The target is the bacterial ribonuclease VapC.

Target sequence: MTLVVDASVAIKWFVPEPRSDAAEDVLAATDDLLAPDLLLVEAANTLWKKVRRHELTVAEASEVLDALRMTRLEMRPTGPLLDRALELAAALDHPVYDCVYLALADASRARLVTDDGSFTRRVRRVPRRRGLPQIVTSSDFTR

Starting binder: MEFQERADELLERFRRYYLRTKERLRDDPEAFAVFAARYDRQRAAMKRGFAVRQRVEERRRRARRSGRGRRRRR

The two are predicted to dock like this:
């Protein structure tokens, strides 16, 4: 089985956040783990905000970004996903950034693991016969 | 539970992933060699990232004990 993981889950592996233990179970899963390389941009921005709030030093943020780049999470180029992501964004009336992850899950026949509840609810409202990937939160994954 | 114990558990689960992959690829040593080299880099990177998380958790713990989280206004 294959999982696509977004930044909301992956950052919790290396920075303490609420529900980090659920995110850790995703890291420990036997599934292959994928993400679009867009994840790294999102993570870098999140880490920069933590540096501004004095939660991390710049050196620490850089170490986390390196860990994300090199952990068992396999990166895929975002560019080839954009046509499908745009179609999904229009169909779901939802920002393209999240739909890149959904497009990768679609292309990989994978489940998407995200801790974004509003996106999860939006995708789950689409009838299953439309063939969209299954979407779960990290907490649903561990239950 | 202290995060160090959890980090050790995560690294052990990652080691079990290595062992399962070694068995799966026992008849394909070239594929295993590629995997093993990547695994070593990934394990090292995970350890470094976990070390950051430990430092941040310890810093937060000290700040809560000393009350240094108060705002600077007025």

All structures and binding changes here are computed predictions, not measurements.

## Round 1: V52A

The starting design is the first incumbent. V52A trims a valine in its second helix that packs against target E60, E63 and V64. The resulting binder is a weaker predicted hit than the incumbent and is dropped. It has no reliable docking position, so new contacts are unknown, but alanine probably leaves this patch underfilled.

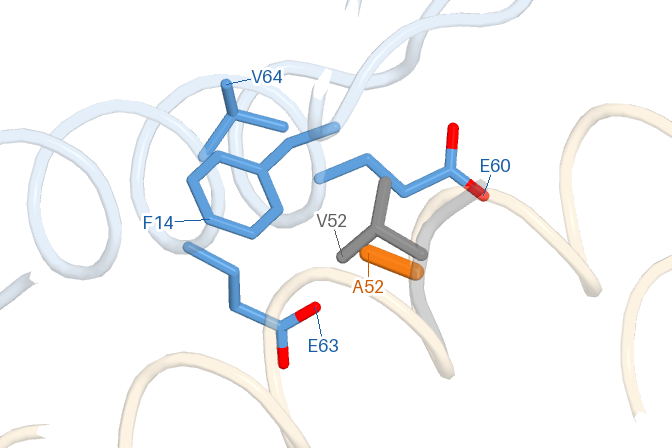
V52A near target F14, E60, E63 and V64, with the old side chain gray, the new one orange and target residues blue. These views use one predicted model apiece and draw its polar contacts as dashes; the discussion ignores those that don't recur across predictions.

## Round 2: R55P

R55P replaces a binder arginine that forms salt bridges with target E60 and E63. Predicted affinity falls sharply relative to the incumbent, and no convincing complex emerges. Proline removes the charge and cannot donate a backbone hydrogen bond, so it likely disrupts the second helix too.

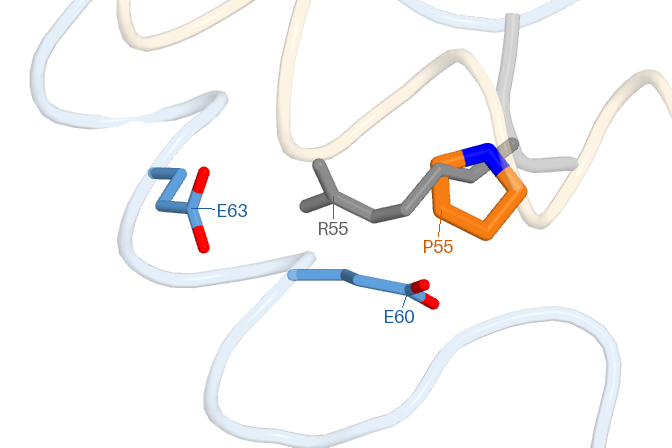
R55P overlaid on the incumbent's pose, with target E60 and E63.

## Round 3: A45G

A45G removes a methyl group in the second helix that rests on target M70. The predicted effect on binding is favorable, and this becomes the incumbent.

G45 only grazes target A67, M70 and T71. Elsewhere, binder R6 gains a hydrogen bond to the target's D21 backbone, Q42 gains one to E74, and Y17 reaches T30, although binder R41 and V52 lose some packing. Glycine usually costs helix stability, but here it may let the helix settle more comfortably against the target.

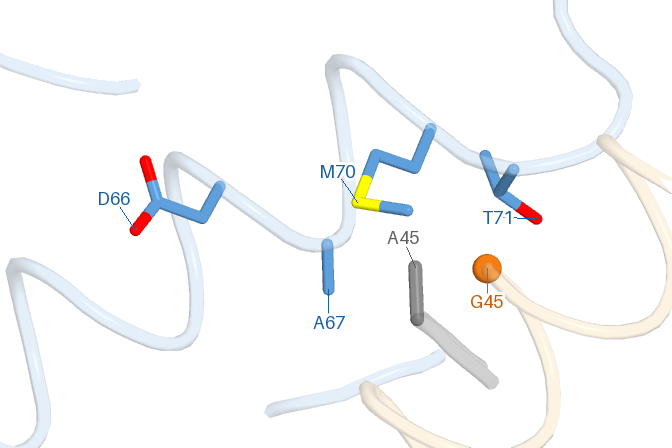
A45G with target D66, A67, M70 and T71.

## Round 4: F14Q, R38K, G49I, R53Y

Binder F14 packs on target R72, R38 rests on E74, and G49 brushes the target's F14 and A67. Binder R53 hydrogen-bonds to the target's K12 and W13 backbone, packs on F14 and P16, and pairs with E24.

With all four substitutions, the binder is a much weaker predicted hit, with no dependable pose, and is discarded. Crowding at 49 and the loss of R53's network are both plausible causes, but cannot be separated.

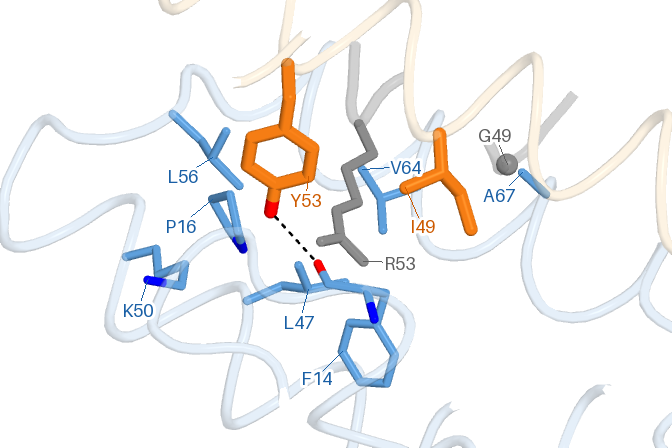
R53Y and G49I with target residues including F14, P16, V64 and A67.

## Round 5: R59K

R59K changes a binder arginine that pairs with target E60 and hydrogen-bonds to the E55 backbone. Predicted affinity stays level, so the incumbent remains. Lysine keeps the salt bridge but not the hydrogen bond, suggesting that the latter contributes little.

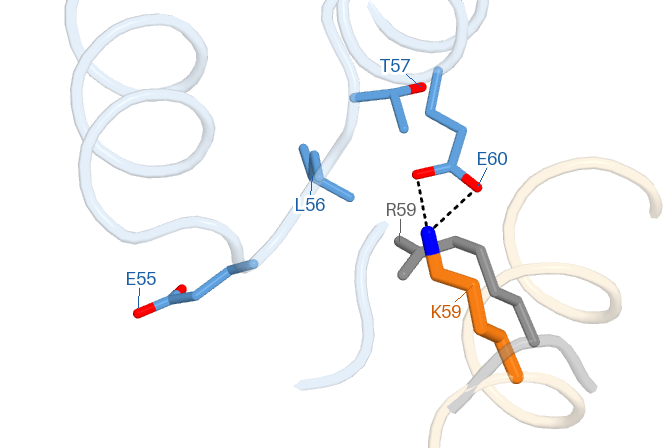
R59K with target E55, L56, T57 and E60.

## Round 6: R48M

R48M swaps a binder arginine lying against target M70 for another long, flexible side chain. The predicted effect on binding is neutral, and it is not adopted. Methionine packs on target D66 and A67 instead, apparently trading one modest contact patch for another.

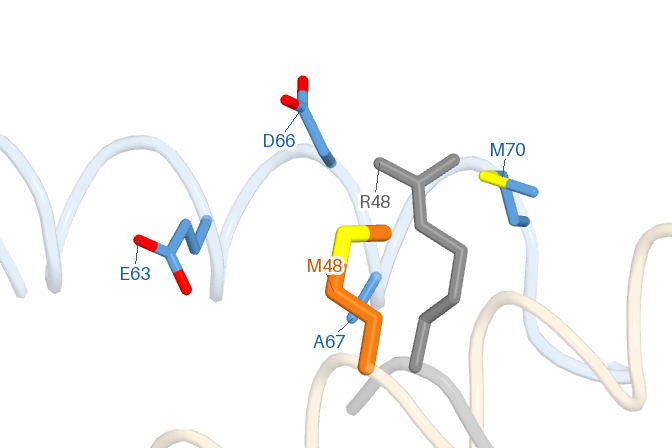
R48M with target E63, D66, A67 and M70.

## Round 7: F14Y, R38A, R55K, R59Y

Binder F14 and R38 touch target R72 and E74, respectively. R55 pairs with target E63, while R59 engages E60 and the E55 backbone. This variant is a weaker predicted hit, and the incumbent stands.

Y14 and K55 preserve their predecessors' contacts, but A38 loses touch. Y59 gives up the salt bridge to pack on target H54 and E55 and hydrogen-bond to the H54 backbone. Binder R60 also ends up near the like-charged target K50. Poorer electrostatics could be responsible, though no substitution is isolated.

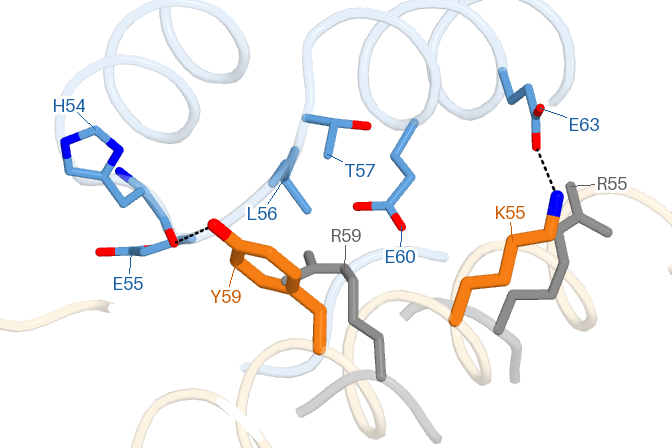
R59Y and R55K with target residues including H54, E55, E60 and E63.

## Round 8: F50Q

F50Q replaces a binder ring that packs on target F14 and L27. Predicted affinity drops steeply, the docking becomes uncertain, and the variant is set aside. A polar amide is probably a poor replacement for a broad aromatic face on this hydrophobic patch.

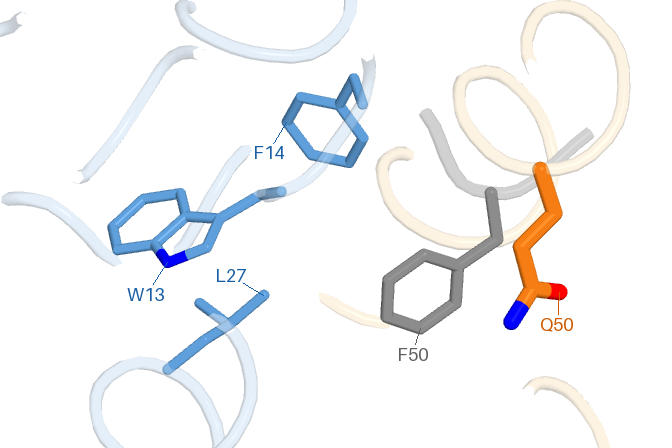
F50Q with target W13, F14 and L27.

## Round 9: Y17D

Y17D alters a first-helix tyrosine that packs on target T30 and hydrogen-bonds to D32. The computed effect on binding is negligible, so the incumbent keeps its place. Aspartate makes no lasting contact, while binder V52 regains target E60 and V64. The tyrosine's contacts seem dispensable, or are offset by such shifts.

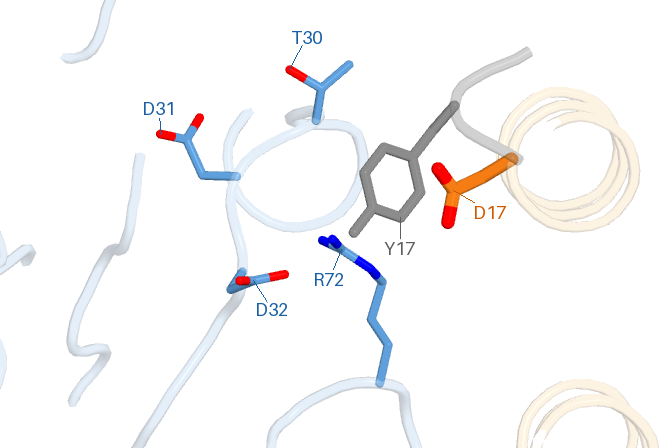
Y17D with target T30, D31, D32 and R72.

## Round 10: M46F, R48D, R53Q, R60K

Binder M46 packs on target L27 and R72, and R48 on M70. R53 holds its network around target K12 through P16 and E24, and R60 hydrogen-bonds to the E55 backbone.

The combination is a far weaker predicted hit, without a credible pose, and is dropped. It strips positive charge from a helix facing several acidic residues and adds a rigid ring at 46, and either could contribute.

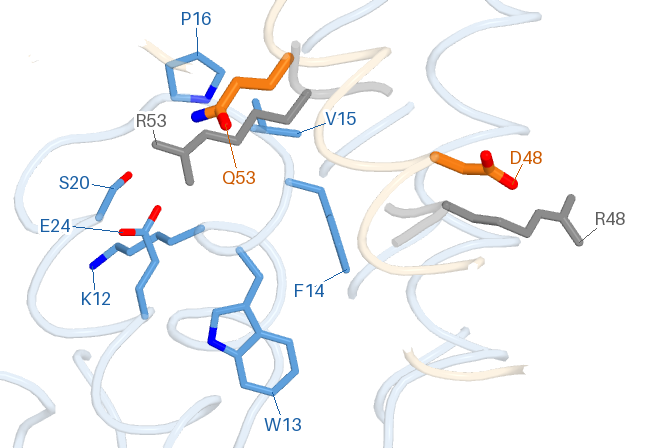
R53Q and R48D with target residues including K12, W13, F14, P16 and E24.

## Round 11: G45V

G45V puts a branched side chain where the binder's glycine skims target A67, M70 and T71. Predicted affinity falls far below the incumbent's, and no well-defined complex forms. Since even alanine does worse than glycine, valine likely holds the two surfaces apart.

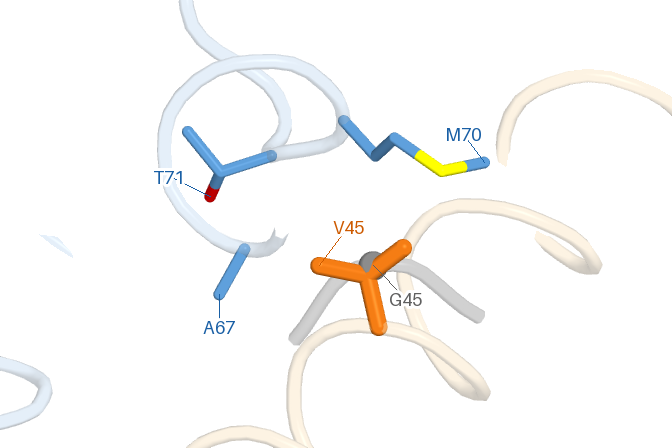
G45V with target A67, M70 and T71.

## Round 12: R53Q

Now R53Q comes alone, replacing the arginine that bonds to the target's K12 and W13 backbone, lies on F14 and P16, and pairs with E24. Its predicted effect on binding is strongly unfavorable, with no trustworthy pose, and it is rejected.

Shorter, neutral and polar, glutamine may provide neither arginine's polar network nor enough nonpolar packing. This substitution could by itself account for round 10.

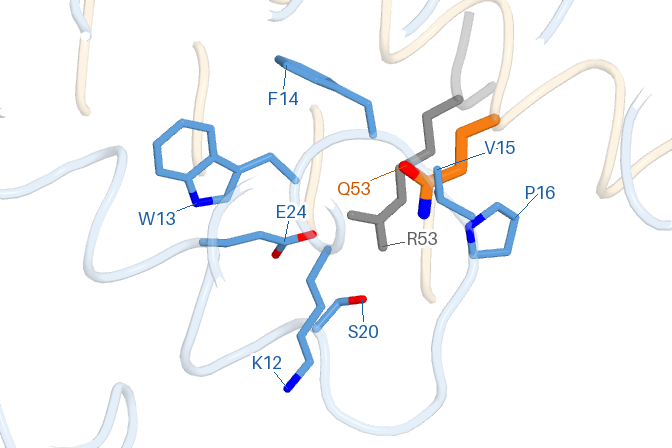
R53Q with target K12, W13, F14, V15, P16, S20 and E24.

## Round 13: F50I

F50I offers target F14 and L27 an aliphatic side chain in place of the binder's ring. This is a much weaker predicted hit than the incumbent, and its placement is unresolved. With glutamine also faring badly, hydrophobicity alone looks insufficient, and phenylalanine's size or flat shape probably matters.

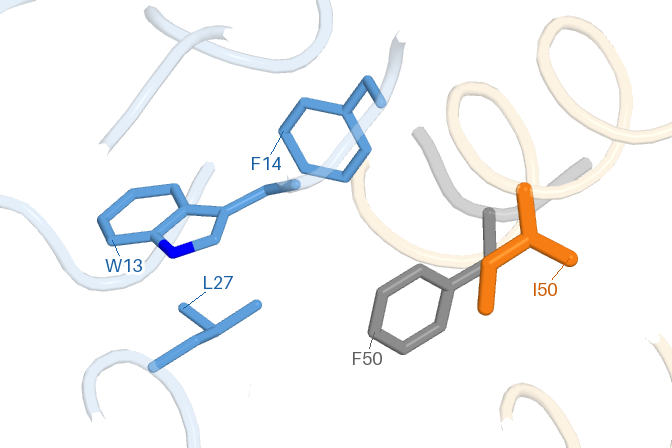
F50I with target W13, F14 and L27.

## Round 14: G45I

G45I introduces isoleucine at the binder's glancing contact with target A67, M70 and T71. Predicted affinity plunges relative to the incumbent, again without a reliable pose. Glycine leads alanine, and both branched residues trail glycine badly, which points to a lack of room.

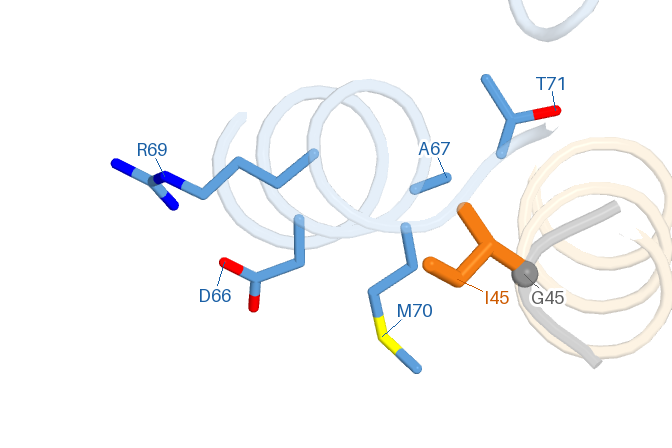
G45I overlaid on the incumbent's pose, with target D66, A67, R69, M70 and T71.

## Round 15: A31E, M46F, V52Y, E57D

Binder A31 has no regular target contact. M46 packs on target L27 and R72, V52 on E63, and E57 on P16. The joint effect on predicted binding is heavily unfavorable, and the set is dropped.

No clear docking position remains. Aromatic bulk at 46 or 52 may not fit, but neither is tested alone.

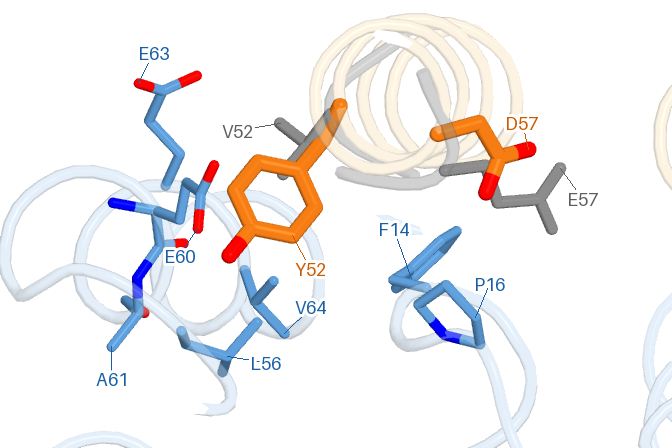
V52Y and E57D overlaid on the incumbent's pose, with target residues including P16, E60, E63 and V64.

## Round 16: R16E, D40A, Q42N, R53L

Binder R16 and D40 make no consistent target contacts. Q42 packs on target T71 and R72 and hydrogen-bonds to E74 and the R72 backbone, while R53 has its network spanning K12 to E24. The variant is a comparable predicted hit, so the incumbent stays.

E16 and A40 remain off the interface, and N42 keeps the packing without the hydrogen bonds. L53 loses arginine's polar contacts but covers target F14, V15 and P16, and binder R48 gains a salt bridge to D66. Leucine's nonpolar surface may compensate where glutamine cannot, although the accompanying substitutions could help.

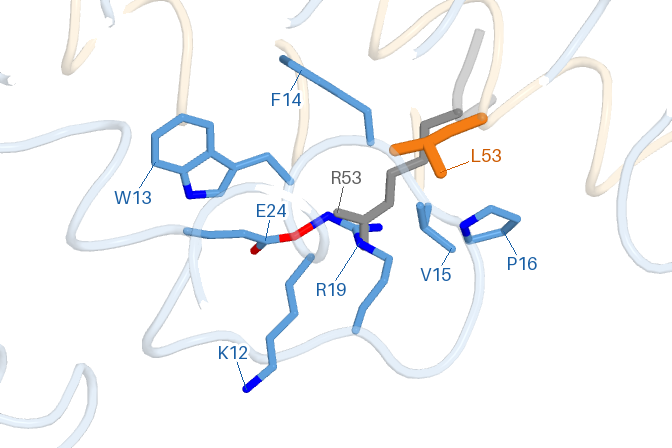
R53L with target residues including F14, V15, P16 and E24.

## Round 17: V56L

V56L enlarges a binder valine that packs on target P16, L56 and E60. Predicted affinity rises, giving a new incumbent.

Leucine keeps the same partners, while binder R53 gains target V15, and R60 trades its hydrogen bond to the E55 backbone for packing on P16. The longer side chain likely fills this largely nonpolar space better, and leucine also suits a helix better than valine.

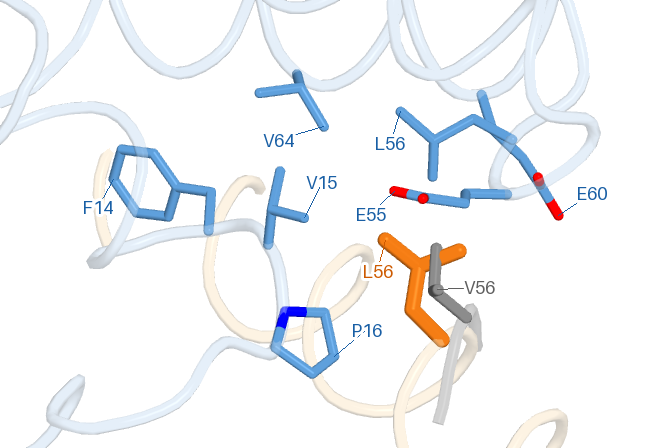
V56L with target residues including V15, P16, L56 and E60.

## Round 18: M1R, E2P, R13A, R55K

Binder M1 and E2 make no stable contact with the target. R13 packs on target D25 and A28 and forms a salt bridge with D25, while R55 pairs with E63. Together, the substitutions have a favorable predicted effect on binding, and all are carried forward.

R1 and P2 stay off the interface, A13 retains only target A28, and K55 switches to E60. Binder L10 gains target L27, and R41 and Q42 pack on M70, while some other contacts disappear. A small repositioning may help, but the contacts single out no cause. R55K also appears in round 7, where the predicted result goes the other way.

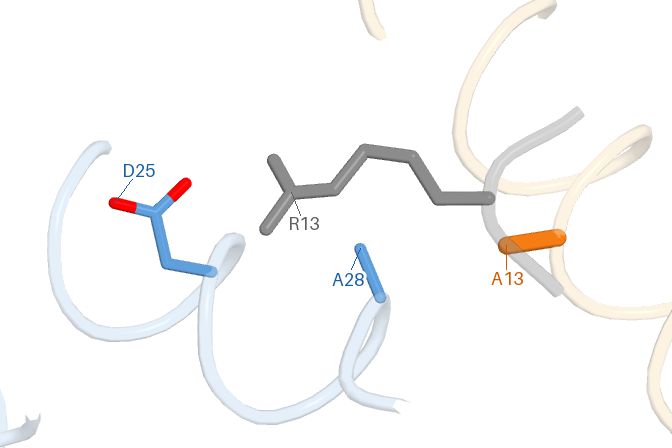
R13A with target D25 and A28.

## Round 19: V52S

V52S puts a small polar residue where the binder's valine packs on target E60, E63 and V64. This binder is a far weaker predicted hit and is not kept. It docks differently, with S52 against target R72. As with alanine, losing valine's nonpolar bulk probably loosens the original arrangement.

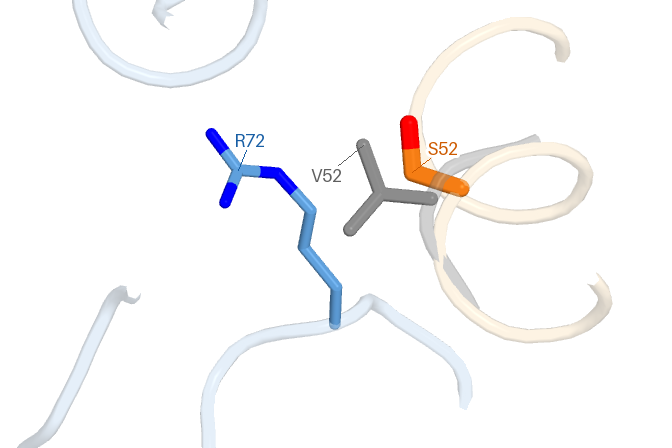
V52S with target R72, the incumbent overlaid on the variant's pose.

## What this target wants

The best design comes from round 18 and carries M1R, E2P, R13A, A45G, R55K and V56L. Its predicted binding is far better than the starting design's, with a confidently modelled interface.

Final binder: RPFQERADELLEAFRRYYLRTKERLRDDPEAFAVFAARYDRQRAGMKRGFAVRQKLEERRRRARRSGRGRRRRR

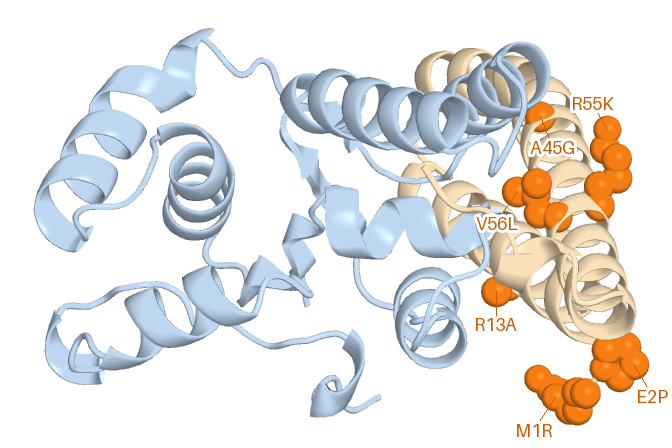
The final complex, with the target pale blue, the binder pale orange and side chains that differ from the start as orange spheres.

The predictions favor a closely fitted second helix: glycine at 45 opposite target M70, phenylalanine at 50 against target F14, valine at 52 against E60, E63 and V64, and leucine at 56 against V15, P16 and L56. At binder position 53, arginine combines packing on target F14 through P16 with backbone hydrogen bonds and a salt bridge to E24. Leucine is tolerated there in one combination.

Positive residues at binder positions 55 and 59 complement target E60, and lysine can serve at either. The first helix adds R6 against target E24 and D25, and L10 against E24 and L27, though neither is tested by substitution. Binder positions 17 and 48 look more forgiving.

The predictions argue against branched side chains at 45, glutamine or isoleucine at 50, alanine or serine at 52, glutamine at 53, and proline at 55.